The starting design was an 84-residue minibinder that laid two helices against bacterial large ribosomal subunit protein uL22, mostly across the target's strands and adjoining loops.

Target sequence: MECKAILKHVRLSPKKIQRYLNMVRGADIEMAVAKLETKKTPAAIAIKKLINSAAAQGSGKLFVKTIFATPGPALKRMRPGPFGRANMYKRRSSHITVALSETEKKK

Starting binder: HSEEEEELIALAEMIEDFSEGLEMLIELVEEGANDDETIELMAEDMADSIRDYARDSGISEEIAEEVVKYFIELFRERVRRILQ

Co-folded model of the target and the binder:
Amino acid sequence: MECKAILKHVRLSPKKIQRYLNMVRGADIEMAVAKLETKKTPAAIAIKKLINSAAAQGSGKLFVKTIFATPGPALKRMRPGPFGRANMYKRRSSHITVALSETEKKK
Amino acid sequence: HSEEEEELIALAEMIEDFSEGLEMLIELVEEGANDDETIELMAEDMADSIRDYARDSGISEEIAEEVVKYFIELFRERVRRILQ
């Protein structure tokens, strides 16, 4: 039995999100939640909520089988500069997908 | 600047972002996240993410689907080489 959930529009780049995901990949749900609780950031809270949402679809002891991020839409802002050029900067986002399993496997 | 130029700029940025995203998924596959179900989930989510990105960026659905095809084919090729 595999429980899956996705969280869209996390305001952090996929590369930065990956650091959180690496903390919990392969862990049982209780350990994963505990690790995320040490971070106190909005991203950690959101990922904890995502994992709990996936876990609610199943029963028994569950492990984070896979968890990964893909790029979400970027917010681009253009500001007129004093030299007549538009300045553009990009705020990145991520979509995070988790799948849980009853089998403890890391690979 | 023209509407066509704006779309080409957005397209280039999308391709850059998803090129980086693809490499992150490939790293996970290399590290062992490579069972069939996981690979299909990654492909599906990448395709959906490209579509969402394109919609928010003003890129046409036709171009978005070509980008989806490109990245999905590249992903599957890269995975095949790893598992070979």
């Amino acid at each position: 039995m595999e429980c899956k959930a996705i969280l869209k529009h996390v305001r952090l780049s996929p590369k930065k999100i990956q650091r959180y995901l690496n903390m919990v990949r392969g862990a049982d749900i209780e350990m994963a939640v505990a690790k995320l609780e040490t971070k106190k950031t909005p991203a950690a809270i959101a990922i904890k909520k995502l994992i709990n949402s996936a876990a609610a679809q199943g029963s028994g002891k569950l492990f984070v089988k896979t968890i990964f991020a893909t790029p979400g839409p970027a917010l681009k802002r253009m500001r007129p500069g004093p030299f007549g050029r538009a300045n553009m900067y990009k705020r990145r986002s991520s979509h995070i997908t988790v799948a849980l399993s009853e089998t403890e496997k890391k690979k | 600047h023209s509407e066509e130029e704006e779309e080409l700029i957005a397209l280039a940025e999308m391709i850059e972002d998803f090129s980086e995203g693809l490499e992150m998924l490939i790293e996970l596959v290399e590290e062992g996240a490579n069972d069939d179900e996981t690979i299909e989930l990654m492909a599906e989510d990448m395709a959906d993410s490209i579509r969402d990105y394109a919609r928010d960026s003003g890129i046409s659905e036709e171009i978005a689907e070509e980008v989806v095809k490109y990245f999905i084919e590249l992903f599957r090729e890269r995975v095949r080489r790893i598992l070979q």

In the middle of the interface, the binder's Leu25, Leu41, Met42 and Asp45 gathered around target Phe68. Further along, binder Phe18, Tyr53 and Asp56 covered the target's Pro71 to Pro73 stretch. Acidic binder residues flanked this area: Glu13, Asp17 and Glu20 faced target Lys76, Lys90 and Arg92, while binder Asp35 and Glu37 paired with target Lys65. All structures and outcomes here are a structural model's predictions, plausible but untested by experiment.

## Step 1: L25F

L25F, in the first helix, left the design less likely to bind, by the model. The leucine had rested against target Phe68, and the phenylalanine kept that contact while also reaching target Thr70. The extra reach brought no benefit, perhaps because a rigid ring fitted this space less comfortably than leucine. The starting design remained the running best.

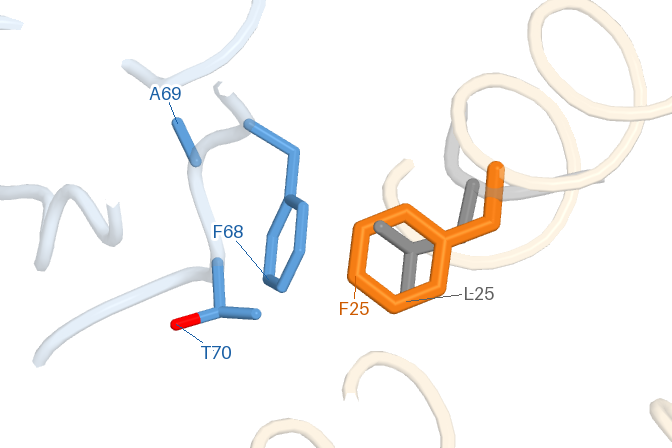
L25F beside target Phe68, Ala69 and Thr70, with the old side chain in gray, the new one in orange and target residues in blue. These views use one predicted model apiece and draw its polar contacts as dashes; the text goes by what most predictions agree on, which may be fewer bonds.

## Step 2: M42G

M42G, in the second helix, was expected to hurt badly and was dropped. Methionine had lain against target Phe68, whereas with glycine the model could not place the binder reliably, so there were no new contacts to read. Glycine removes the hydrophobic side chain and also tends to destabilize helices, and either effect could have contributed.

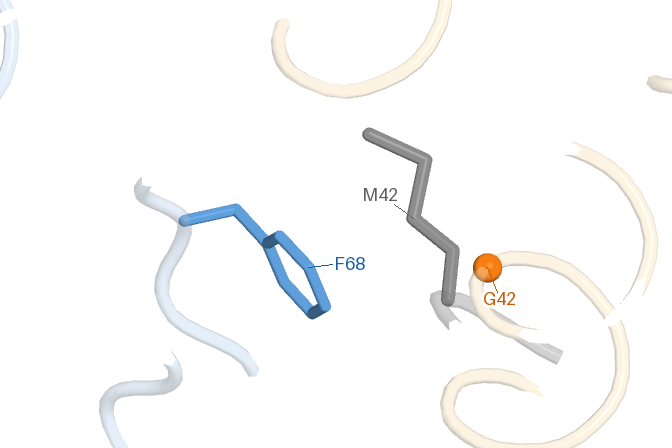
M42G shown with target Phe68.

## Step 3: M42I

With M42I at the same position, the model rated the design more likely to bind, and it became the running best. Isoleucine met target Phe68 as methionine had, and its branched, less flexible side chain may have offered the ring a firmer surface. Elsewhere, binder Glu37 no longer sat near the similarly charged target Glu2. Together with the glycine result, this suggested that the position needed hydrophobic bulk.

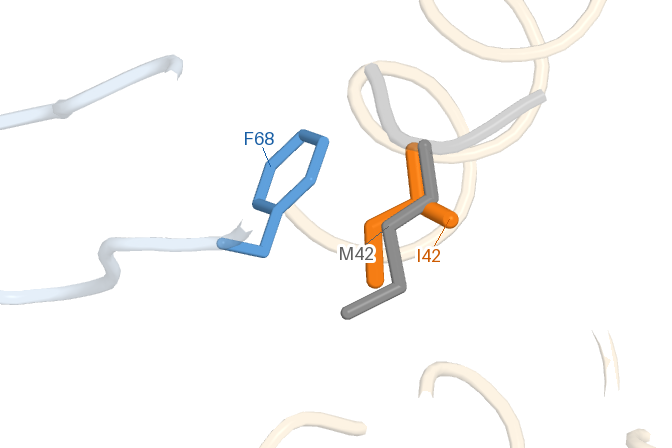
M42I shown with target Phe68.

## Step 4: F18M

F18M made binding far less likely, by the model, so the phenylalanine stayed. Both side chains reached from the first helix to target Pro71, and the contacts alone did not explain the drop. Aromatic faces often stack well on proline rings, an arrangement that a flexible methionine probably could not reproduce.

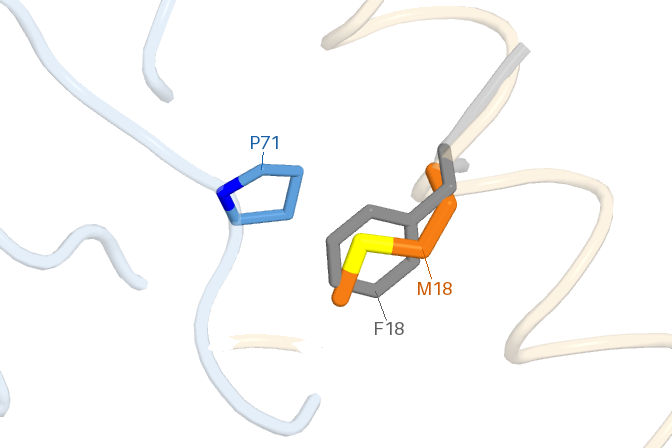
F18M next to target Pro71.

## Step 5: E37W and T38L

Together, E37W and T38L were expected to hurt, and neither was kept. Binder Glu37 had formed a salt bridge with target Lys65 and touched target Met1, hydrogen bonding to its backbone. Tryptophan traded these for nonpolar contact with target Lys65 and Ala99. Binder Leu38 kept the threonine's contact with target Thr66 and added Lys65, while binder Leu28 reached target Arg25. The lost polar interactions may have outweighed the new packing, though neither mutation could be blamed separately.

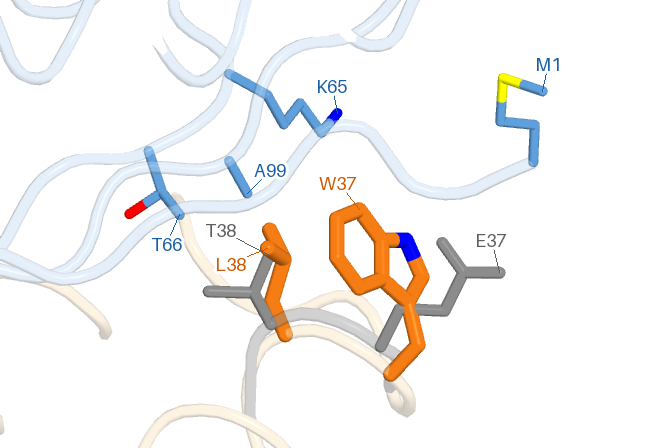
E37W and T38L among target Met1, Lys65, Thr66 and Ala99.

## Step 6: R55A

The model judged the R55A variant much less likely to bind, and it was discarded. Neither arginine nor alanine at this second-helix position touched the target consistently, so the interface offered no explanation. Arginine might have supported the acidic binder's own fold through internal charge pairing, but that was only a guess.

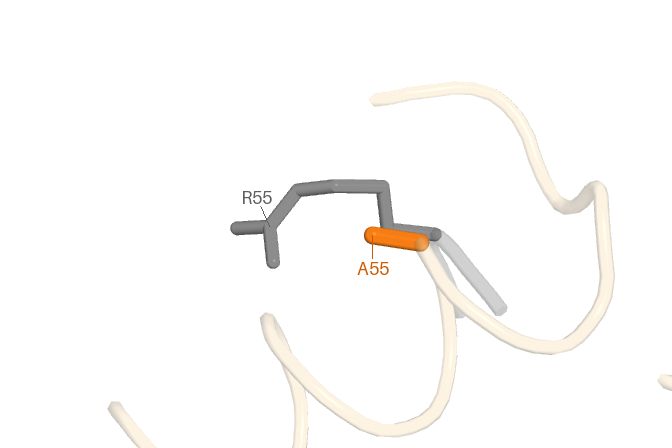
R55A, with no target residue near enough to be drawn.

## Step 7: M46L

M46L was expected to help, and it joined M42I in the running best. Methionine and leucine alike only grazed target Thr70. Elsewhere, binder Gly32 gained a backbone hydrogen bond to target Lys105, and binder Glu37 moved back near target Glu2. With so little change at the mutated site, the benefit may have been indirect, with leucine settling the binder's helices into a better position.

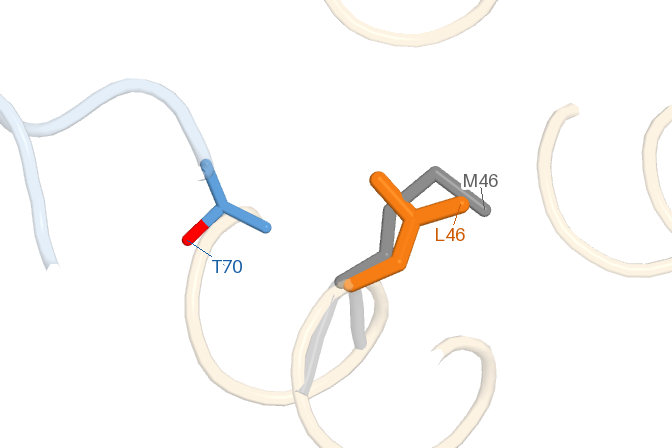
M46L near target Thr70.

## Step 8: E13Y

E13Y produced a design far less likely to bind, by the model, and was not carried forward. The glutamate's salt bridge with target Lys76 disappeared, and the tyrosine leaned on target Lys90 instead. Binder Glu37 also shifted away from target Glu2 and onto Met1. A bulky aromatic group seemed a poor substitute for an acid beside this basic patch.

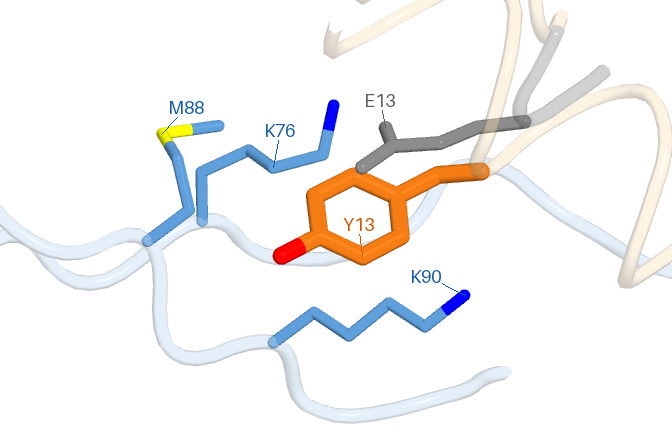
E13Y with target Lys76, Met88 and Lys90.

## Step 9: D45A and D56A

Combining D45A and D56A made the design more likely to bind, by the model, and both entered the running best. Binder Asp45 had touched target Phe68 and Thr97, hydrogen bonding to the latter, and alanine kept only the Phe68 contact. Binder position 56 stayed against target Pro73. Meanwhile, binder Asp52 exchanged its salt bridge with target Lys8 for a hydrogen bond to target His95, and binder Glu37 left the vicinity of target Glu2.

Burying a carboxylate against a nonpolar ring is costly, and alanine favors helices much more than aspartate does. Both arguments could apply at either position, so the credit belonged to the pair.

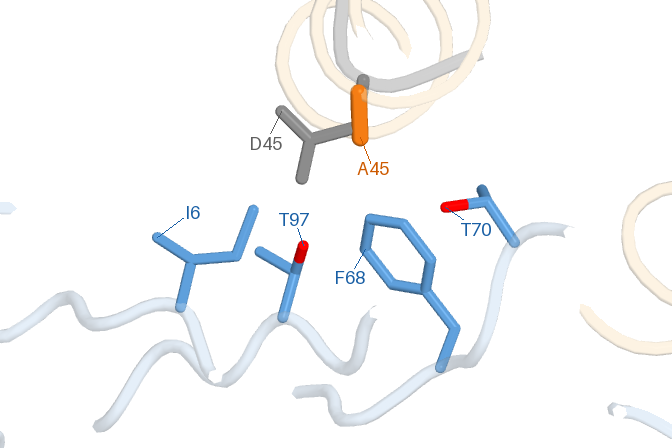
D45A with target Ile6, Phe68, Thr70 and Thr97.

## Step 10: Y53L

Y53L was expected neither to help nor to hurt, and the running best kept its tyrosine. Leucine covered target Gly72 and Pro73 as the aromatic ring had, and binder Asp35 picked up a salt bridge with target Lys105. This part of the target loop apparently accepted either kind of hydrophobic cover.

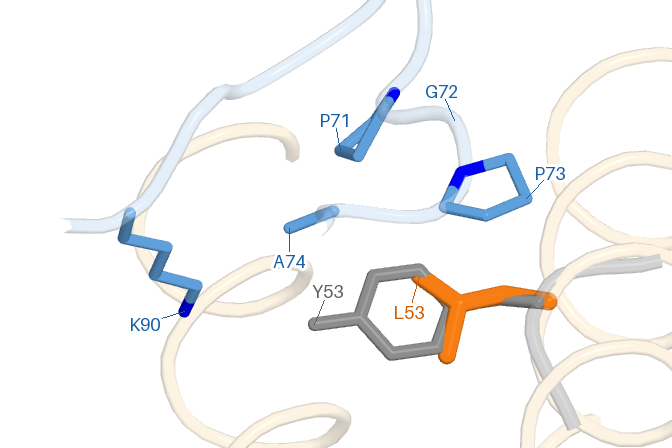
Y53L alongside target Pro71, Gly72, Pro73, Ala74 and Lys90.

## Step 11: D17Y

After D17Y, the modelled likelihood of binding was about the same, so the mutation was not adopted. Aspartate had formed salt bridges with target Lys90 and Arg92, whereas tyrosine lay against Arg92. Binder Glu13 switched its salt bridge from target Lys76 to Lys90, which may have made up for part of the loss.

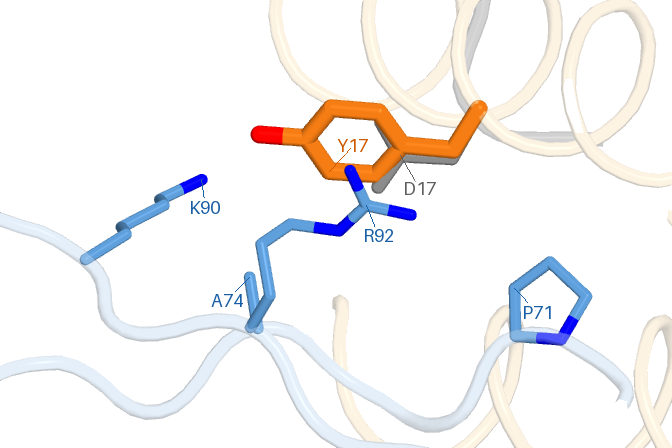
D17Y with target Pro71, Ala74, Lys90 and Arg92.

## Step 12: D52E

D52E was expected to make little difference, and the aspartate was retained. The longer glutamate preserved the hydrogen bond to target His95, added one to target His9 and formed a salt bridge with target Lys8. Such polar contacts compete with water and restrain a flexible side chain, which could explain why they brought no clear gain.

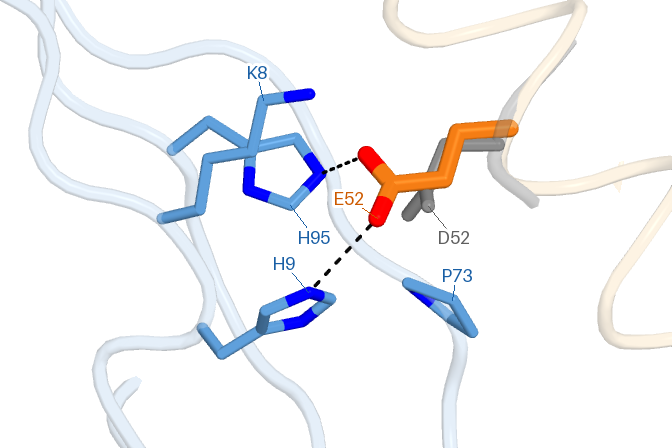
D52E among target Lys8, His9, Pro73 and His95.

## Step 13: L46V

By the model, L46V left the design about as likely to bind as before, so leucine stayed. Valine, like leucine, only brushed target Thr70. Since leucine had improved on methionine and valine roughly matched it, the position seemed to favor a branched aliphatic side chain without demanding an exact size.

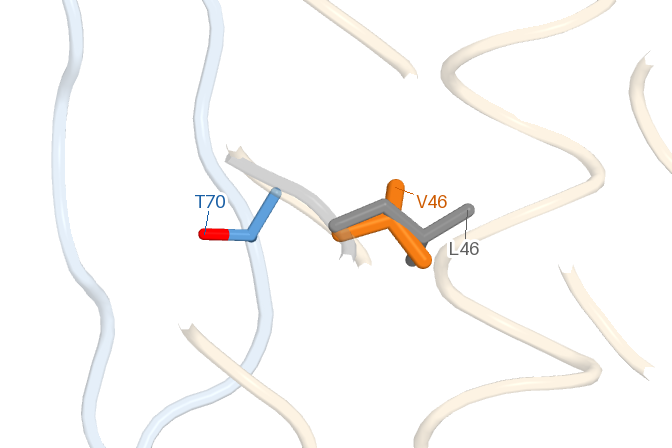
L46V near target Thr70.

## Step 14: M24F

No real change in binding was predicted for M24F, and it was set aside. In the running best, the methionine touched Pro14 and Lys15 on a target helix. Phenylalanine extended this to target Gln18, and binder Leu28 met target Arg25. There appeared to be room for a ring here, but little reward for filling it.

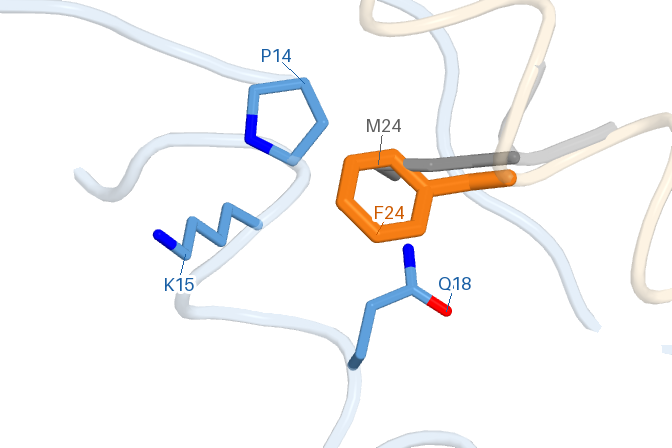
M24F against target Pro14, Lys15 and Gln18.

## Step 15: E20V and T38W

Pairing E20V with T38W made binding less likely, by the model, and both were rejected. Binder Glu20 had formed a salt bridge with target Arg92, while valine found no lasting partner. Tryptophan at binder position 38 sat on target Thr66, as threonine had. The lost charge pair, valine's weaker helix preference or tryptophan's bulk could each have been responsible, and this step did not separate them.

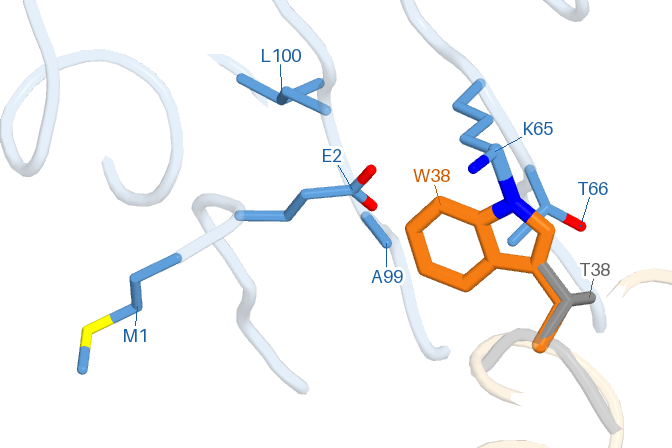
T38W with target Met1, Glu2, Lys65, Thr66, Ala99 and Leu100.

## Step 16: E13K and D35S

E13K with D35S was expected to be roughly neutral, leaving the running best unchanged. Binder position 13 lost its salt bridge with target Lys76 and placed a positive charge near target Arg92. Binder Ser35 only skimmed target Lys65, where aspartate had made a salt bridge, and binder Asp17 lost its pairing with target Lys90.

The contacts did not explain why all this was tolerated. The result did suggest that the large E13Y penalty had more to do with tyrosine itself than with the missing salt bridge.

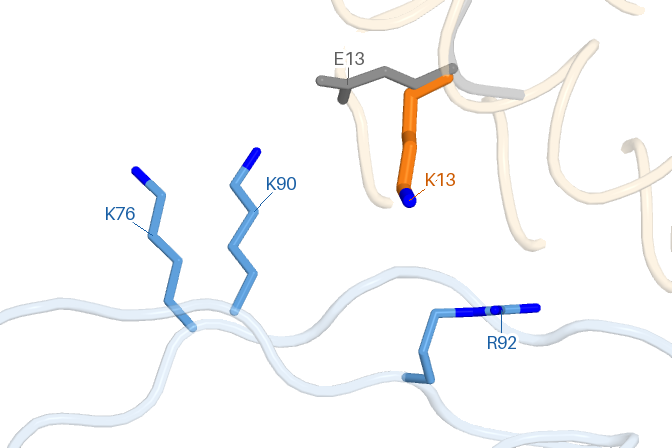
E13K with target Lys76, Lys90 and Arg92.

## The final design and what the target favored

The overall best was the design from step 9, carrying M42I, D45A, M46L and D56A. By the model, it was far more likely to bind than the starting design, and its interface was predicted with confidence.

Final binder: HSEEEEELIALAEMIEDFSEGLEMLIELVEEGANDDETIELIAEALADSIRDYARASGISEEIAEEVVKYFIELFRERVRRILQ

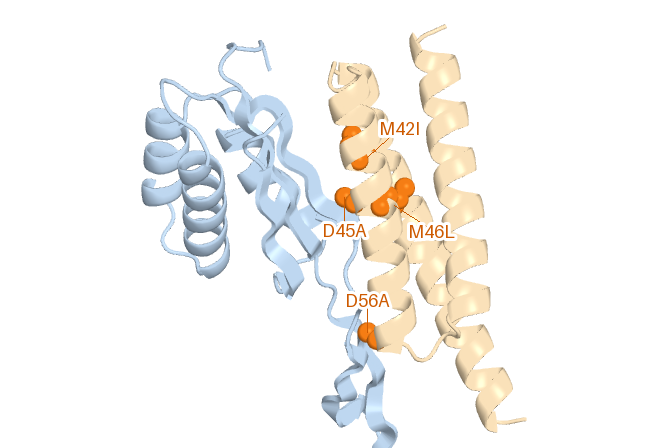
The whole final complex, with the target in pale blue, the binder in pale orange and the side chains that differ from the start as orange spheres.

The predictions favored an aliphatic surface around target Phe68, supplied by binder Leu25, Leu28, Leu41, Ile42 and Ala45. Isoleucine was the best residue tried at binder position 42, and leucine or valine suited nearby position 46. Target Pro71 was better served by the binder's aromatic Phe18 than by methionine, while target Gly72 and Pro73 accepted tyrosine or leucine at binder position 53. Alanines at binder positions 45 and 56, tested only together, were preferred to aspartates against the target's nonpolar rings.

Around that center, binder acids at positions 13, 17, 20, 35, 37 and 48 complemented the target's lysines and Arg92. Some of these pairings were replaceable, but the predictions favored keeping binder Glu20, Glu37 and Thr38, since replacing either acid while enlarging position 38 was expected to hurt. The other binder changes to avoid were glycine at 42, phenylalanine at 25, tyrosine at 13 and alanine in place of Arg55, even though that arginine had no steady partner on the target. Larger side chains that simply reached more of the target brought no predicted gain.